Researcher: The target is a mycothiol-dependent maleylpyruvate isomerase metal-binding domain-containing protein from Actinomycetota: MEQIAERYRRRAGEFERRVAAVAVGDWARPSPCERWTARDVVAHVVDMHRVMLGPVNRDFERGADLLATFRAARSAVEAVLDDPEVAAQQVETPAGSLTVAEHVDQVVSDDLVLHGWDLARATGQDETMDPDDVQRLWRSTTSVPADVMAKYHTPGAFGPGIEVFGPEVAVPADAPLQDRLLGLIGRDPSVRR

The starting design is an 83-residue minibinder: MKNFKISPLYLFLFLLYIEQVVKKKGAVDGKITVHLSRKGTRFFAEATYINEDGDEKTVYVSVNGFKYEEFKNEDEYEDAFNS

Structure prediction before any mutation:
Amino acid sequence: MEQIAERYRRRAGEFERRVAAVAVGDWARPSPCERWTARDVVAHVVDMHRVMLGPVNRDFERGADLLATFRAARSAVEAVLDDPEVAAQQVETPAGSLTVAEHVDQVVSDDLVLHGWDLARATGQDETMDPDDVQRLWRSTTSVPADVMAKYHTPGAFGPGIEVFGPEVAVPADAPLQDRLLGLIGRDPSVRR
Amino acid sequence: MKNFKISPLYLFLFLLYIEQVVKKKGAVDGKITVHLSRKGTRFFAEATYINEDGDEKTVYVSVNGFKYEEFKNEDEYEDAFNS
């Protein structure tokens, strides 16, 4: 069984390799996230790392470029996950008590996988997601109640300019699970940019 | 300004918090209208519900990583957002 810190490190490593492999001219290319370039995808992932660090009084400095900045964000989250007292702190959530580590796993670690795909698609890299990550994300995403998912699929449901997934993309039920997951989160696995 | 994205599970937990807040205040219908915004590490929401008398009411809440918060009124909410 893969521990939270091990899962984070593997997924962060995969994401970092994709950031490092972006060709100089490709940062401005459109991504599957509407109105976002490849640069914007990475900036969002960095932002969510900062969101999850703020309440535990941890932060990181912007580096010279996005790769350096992501490495700083990664180091800061790894330091939290590797600090047993901070990682094990209990926080109350609407779904029950979770550790800090569990909260990071649910929020930051999943984003690394999904936005890793967005970055790969935007910049012409290998789009393969780890099958175990796909299975975990499928289970967590399909656990969202249907009425909430309908709002996630409806642009503007949470205010002007707010999108979660956007409209669901139809994918055959016998397609690979990765493609079915992508369709469920508003991405078209067949569309190239 | 660019749209912001939020992890679906992070948003789901926030929506569940909002539901719990309005139910404690007497919401009689599951229908809740939510407007999200973000400032720094905080996500904010204005949530509108219908009470037992049929009146439309609004609560003001935020989440900041691991902490959920309800503001006493719109003024305190606006102060927090603009700070």

Where do they meet?

Modeller: The binder's first helix lies against target Met48, Val51, Val107, Tyr152 and the Pro94 loop, while its first strand follows the target's Phe158 loop. All structures and binding effects here are computed, not measured. Each candidate is compared with the template, the best design so far.

Researcher: Does F4L/Q20W/Y68W enhance binding?

Modeller: No, it reduces predicted binding. Binder Leu4 and Trp68 gain hydrogen bonds to the backbones of target Gly161 and Glu92, respectively. However, replacing binder Gln20 removes a hydrogen bond to the backbone of target Pro94, and binder Lys2 loses its salt bridge. No single mutation can be blamed.

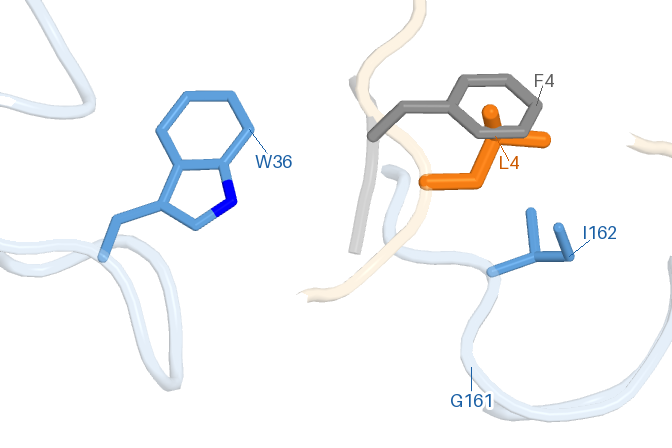
F4L beside target Trp36, Gly161 and Ile162, with the old side chain gray, the new one orange and target residues blue. Each close-up shows one of several predicted models, with close polar atoms joined by dashes; the text goes by what most predictions agree on, which may be fewer bonds.

Researcher: Does binding rise after L11I/L16M/R38Y?

Modeller: No, it is predicted to fall. On the binder's helix, Ile11 still meets target Tyr152 and Phe158, and Met16 still meets Pro94 and Ala95. Strand residue 38 gives up only a faint contact with target Asp47 and Val51, so the contacts explain little.

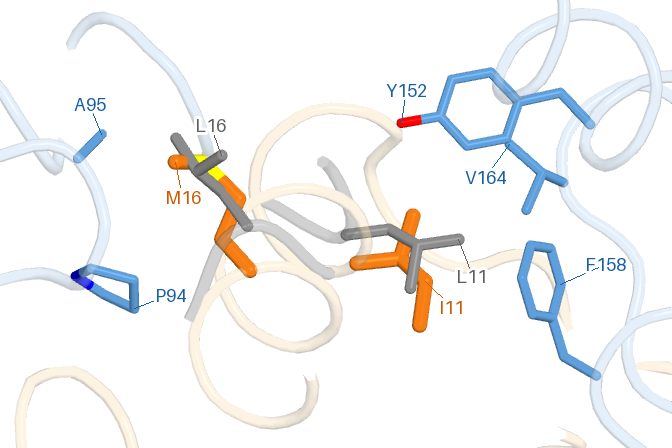
L11I/L16M with target Pro94, Ala95, Tyr152 and Phe158.

Researcher: Is the L15I candidate a weaker or stronger partner?

Modeller: Apparently neither, in the model, so the template stays. Both side chains rest against target Phe158 from the binder's helix, suggesting that this hydrophobic contact tolerates different branching.

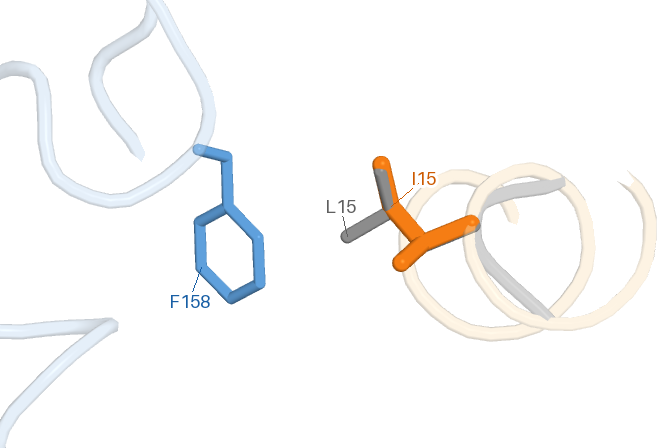
L15I beside target Phe158, with the old binder laid onto the new pose.

Researcher: Does Y17D push affinity up or down?

Modeller: Far down, by prediction. Tyr17 on the binder's helix lies against target Pro94, and with aspartate the binder cannot be placed reliably. Aromatic rings pair well with proline, and a short, charged side chain probably cannot substitute.

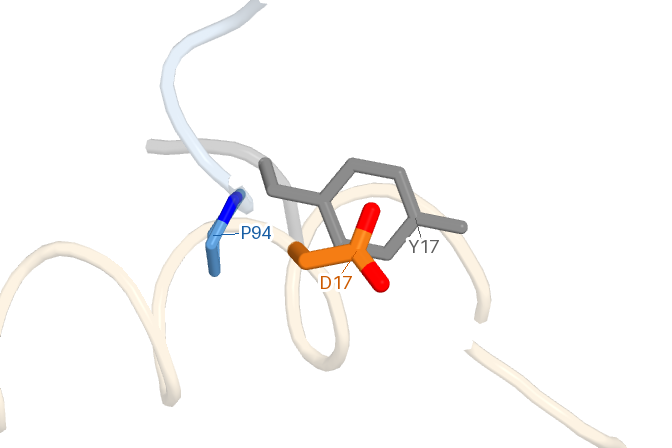
Y17D beside target Pro94.

Researcher: Does P8K/Q20E/F66L weaken binding?

Modeller: Yes, greatly, in the prediction. Binder Lys8 keeps the backbone hydrogen bond to target Tyr152, but Glu20 loses target Pro94, plausibly because a carboxylate cannot donate a hydrogen bond to its carbonyl. Binder Leu66 trades target Met52 and Val100 for Thr93. These effects cannot be separated.

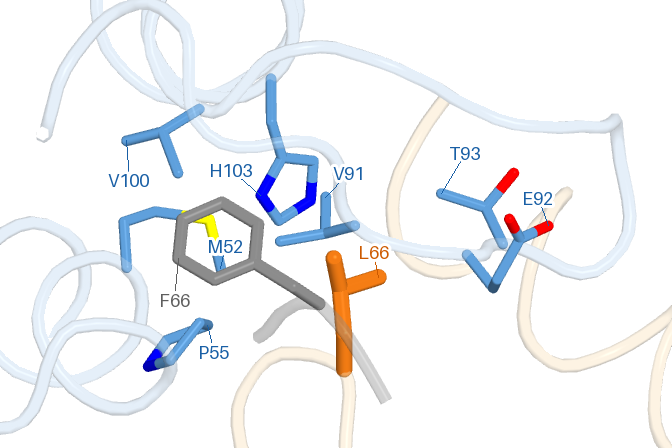
F66L among target Met52, Pro55, Val91, Thr93, Val100 and His103.

Researcher: Does H35Y improve binding?

Modeller: No, it reduces computed binding. His35 on the binder's first strand touches target Gly159 and Pro160, whereas tyrosine keeps only Pro160. Binder Leu11 also loses target Tyr152, so the cost may be spread across the interface.

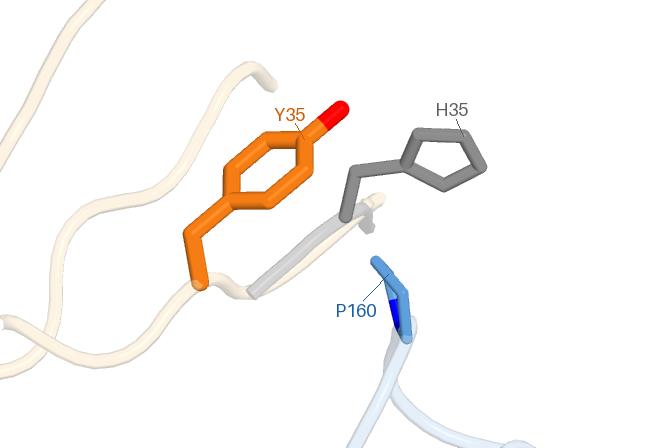
H35Y beside target Pro160, with the old binder overlaid on the new pose.

Researcher: Tell me whether binding rises after Y68L.

Modeller: No, predicted binding falls sharply. Tyr68 on the binder's fourth strand contacts target Pro94, and leucine leaves the bound arrangement uncertain. Hydrophobicity alone seems insufficient here; the ring's reach or flat face may matter.

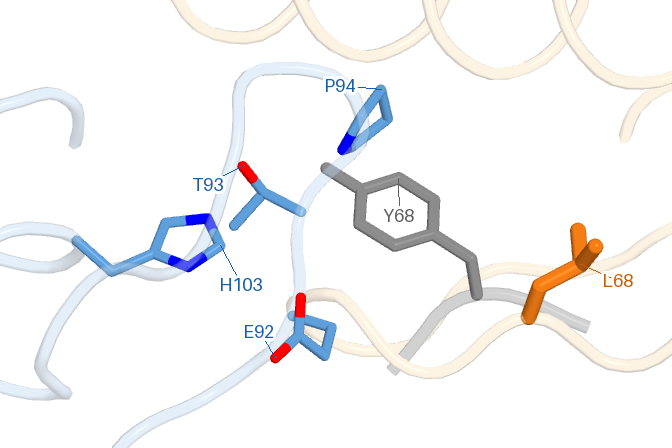
Y68L laid onto the earlier pose, with target Glu92, Thr93, Pro94 and His103.

Researcher: Does G65P make a weaker or stronger partner?

Modeller: Weaker, the model suggests. Binder loop residue Gly65 only grazes target Val51, Pro55 and His103, while proline settles against Val51 and Gly54. Restricting the loop's backbone may cost more than that packing returns.

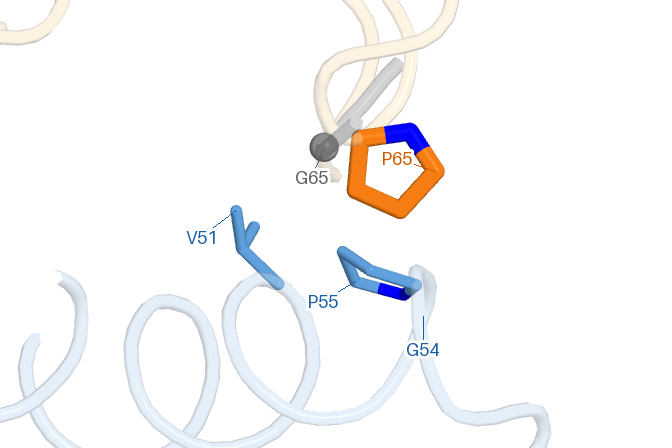
G65P with target Val51, Gly54 and Pro55, the old binder overlaid on the new pose.

Researcher: Which way does L13N move affinity?

Modeller: Down, as computed. Leu13 on the binder's helix skims target Thr93, Pro94, Ala95, His103 and Gln106, and asparagine skims all but Thr93. A polar amide may be poorly compensated for shedding water there.

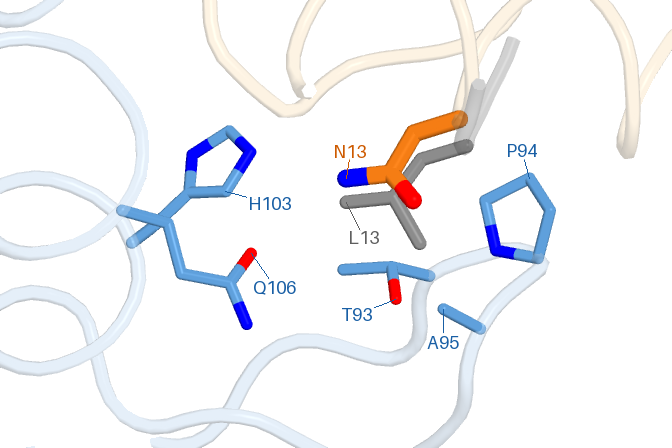
L13N near target Thr93, Pro94, Ala95, His103 and Gln106.

Researcher: Does L16Y weaken binding?

Modeller: Yes, the predicted loss is large. Leu16 on the binder's helix fits against target Pro94 and Ala95, and tyrosine yields no dependable complex. The larger ring may lack room against this loop.

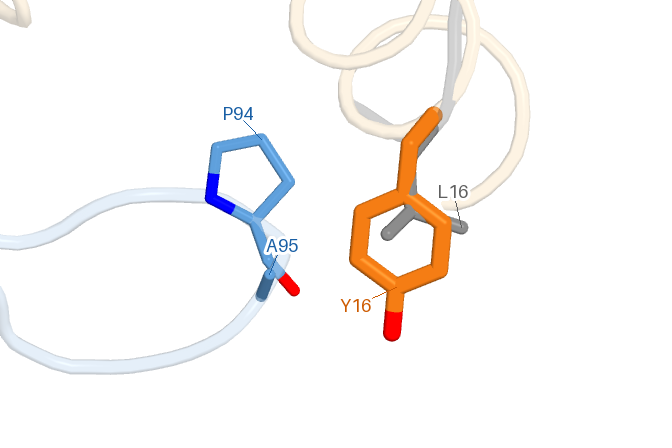
L16Y laid onto the earlier pose, beside target Pro94 and Ala95.

Researcher: Does K2T/L11F/H35W enhance binding?

Modeller: No, predicted binding is about the same, so the starting design remains the template. As the binder shifts, its Phe11 adds target Ile162 and Val164, and its Trp35 meets Pro160 and Gly161. Binder position 2 loses its salt bridge to target Asp40. Gains and losses may cancel.

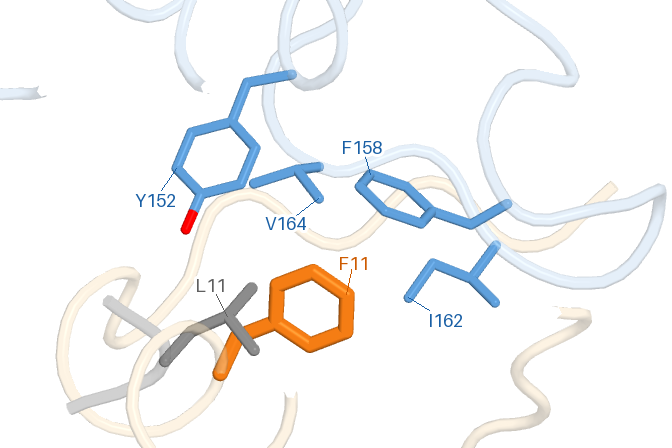
L11F among target Tyr152, Phe158, Ile162 and Val164.

Researcher: Does binding rise after H35R?

Modeller: Yes, it rises in the prediction, and this becomes the template. The binder's histidine rests on target Gly159 and Pro160, yet arginine only brushes Phe158 and Pro160. Binder Thr41 gains target Arg50, but the contacts do not clearly explain the improvement.

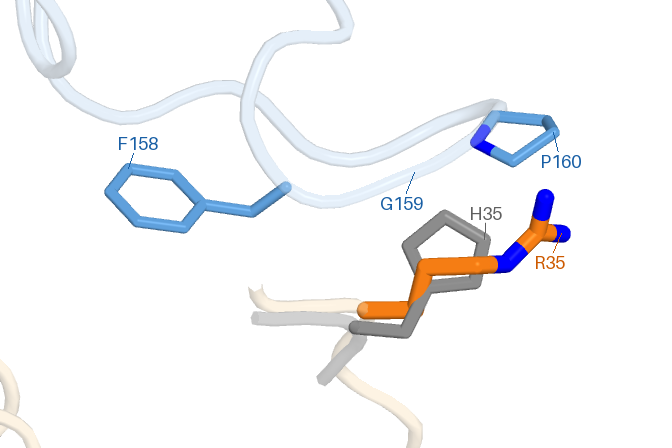
H35R beside target Phe158, Gly159 and Pro160.

Researcher: On that template, is K2T a weaker or stronger partner?

Modeller: Apparently neither, by prediction, so it is not kept. Threonine in this binder loop removes the salt bridge to target Asp40, which therefore seems dispensable, as ion pairs exposed to water often are.

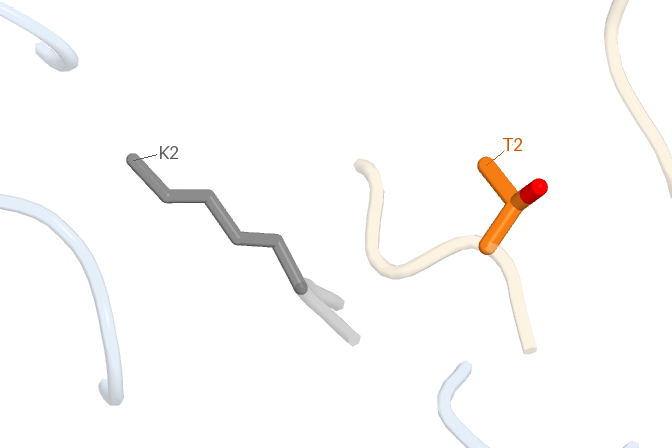
K2T with the old binder overlaid on the new pose and no target residue close enough to draw.

Researcher: Would G65F push affinity up or down?

Modeller: Down, in the model. Unlike glycine, phenylalanine presses against target Arg50, Val51 and Gly54, but binder Tyr10 loses target His103 and Val107. As with proline, added packing does not pay, suggesting that this loop benefits from glycine's smallness or flexibility.

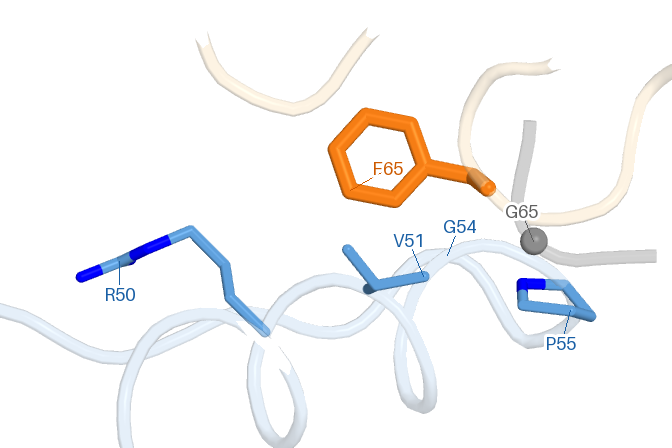
G65F beside target Arg50, Val51, Gly54 and Pro55.

Researcher: Does L36Y weaken binding?

Modeller: Yes, predicted binding drops steeply. On the binder's first strand, tyrosine still touches target Phe158 and adds Ile162, but the backbone hydrogen bond to Phe158 disappears. Binder Tyr10 and Leu11 lose contacts too, so the extra bulk may unseat both strand and helix.

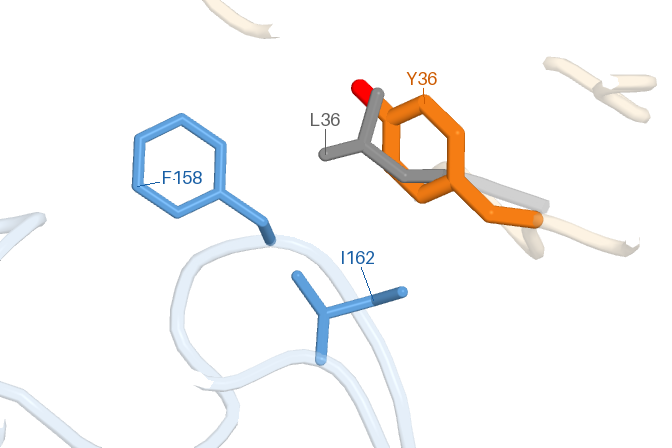
L36Y with target Phe158 and Ile162.

Researcher: Does L13F enhance binding?

Modeller: Yes, it enhances predicted binding and joins H35R in the template. Binder Leu13 contacts target Ala95, whereas phenylalanine reaches Pro94, His103, Gln106 and Val107. The binder shifts, bringing its Ser7 against target Met48 and its Leu9 against Asp110 and Leu114. Given the loss with asparagine, a large nonpolar group probably suits this space.

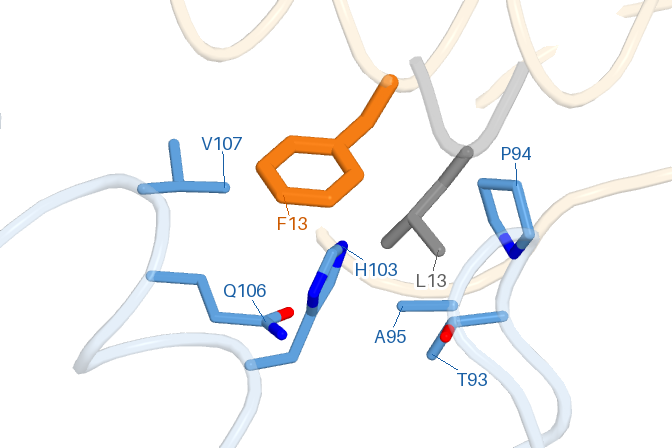
L13F among target Pro94, Ala95, His103, Gln106 and Val107.

Researcher: Does binding rise with L9F/L11I/R38K?

Modeller: No, it is predicted to fall a long way. The binder moves, its helix position 9 trading target Asp110, Asp111 and Leu114 for Gln106 and Ser140, and position 11 trading Val164 for Tyr152 and Phe158. Binder Lys38 preserves a salt bridge to target Asp47, but binder Phe12 loses its hold on target Val144 and Tyr152. That may contribute, though no mutation is isolated.

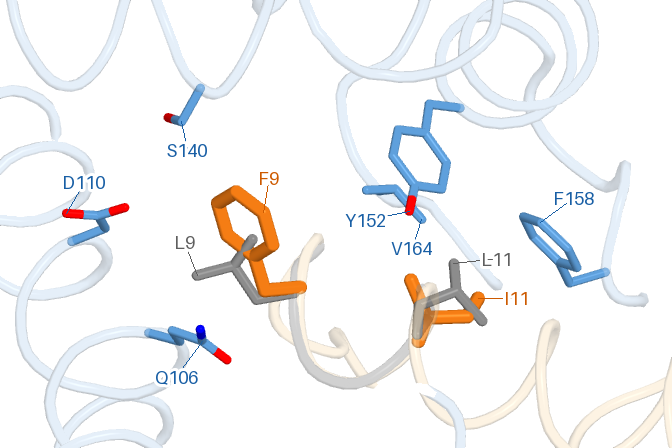
L9F/L11I with target Gln106, Asp110, Ser140, Tyr152, Phe158 and Val164, the old binder overlaid on the new pose.

Researcher: Does L9R/E46K/F66S send affinity up or down?

Modeller: Up, as modelled, and all three enter the template. Binder Arg9 meets target Gln106 in place of Asp110, Asp111 and Leu114, while strand position 46 stays off the interface. Binder Ser66 keeps only target Pro55 from phenylalanine's broad hydrophobic patch. A shift restores binder Phe4 against target Ile162 and binder Lys5 against target Cys33. This reseating may help, but no one mutation can take the credit.

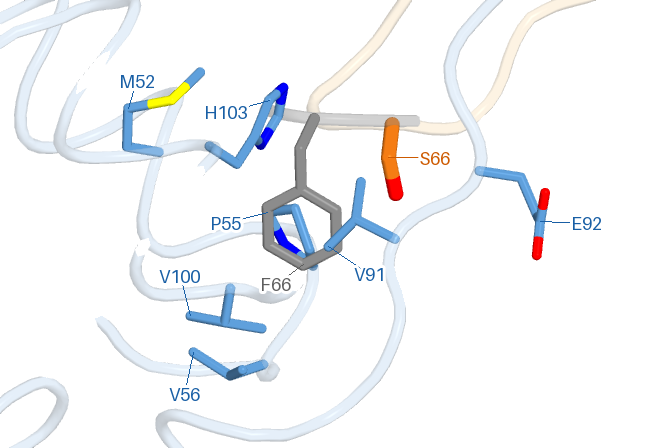
F66S with target Met52, Pro55, Val56, Val91 and Val100.

Researcher: Which design is best overall?

Modeller: The one carrying L9R/L13F/H35R/E46K/F66S, predicted to bind far better than the start: MKNFKISPRYLFFFLLYIEQVVKKKGAVDGKITVRLSRKGTRFFAKATYINEDGDEKTVYVSVNGSKYEEFKNEDEYEDAFNS

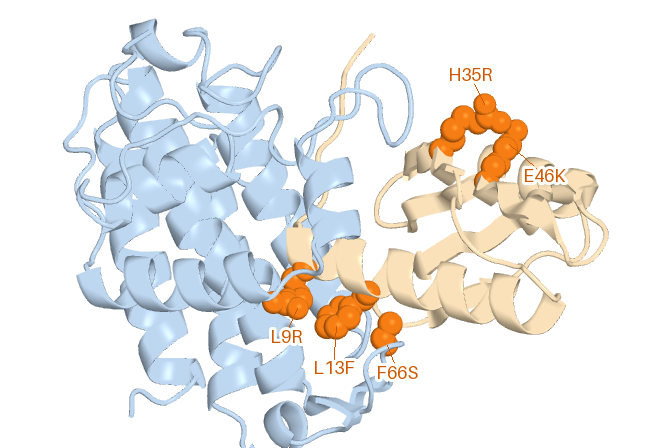
The final complex, with the target pale blue, the binder pale orange and side chains that differ from the start as orange spheres.

Researcher: What does this target want from a binder?

Modeller: The predictions favor close nonpolar packing around the target's Pro94 loop, with binder aromatics at 13, 17 and 68 and leucine at 16. Binder Gln20 donates a hydrogen bond there, though its contribution is never isolated. Target Phe158 suits leucine or isoleucine at binder position 15, and leucine at 36 with its backbone hydrogen bond. Binder Tyr10 covers target Met48 and Val51, while binder Pro8 and Phe12 hydrogen-bond through their backbones to target Tyr152.

Elsewhere on the binder, the predictions favor arginine at 35, glycine at 65, and Arg9, Lys46 and Ser66 as a set. They disfavor asparagine at 13, aspartate at 17, leucine at 68, tyrosine at 16, 35 or 36, and proline or phenylalanine at 65, despite the packing those two add.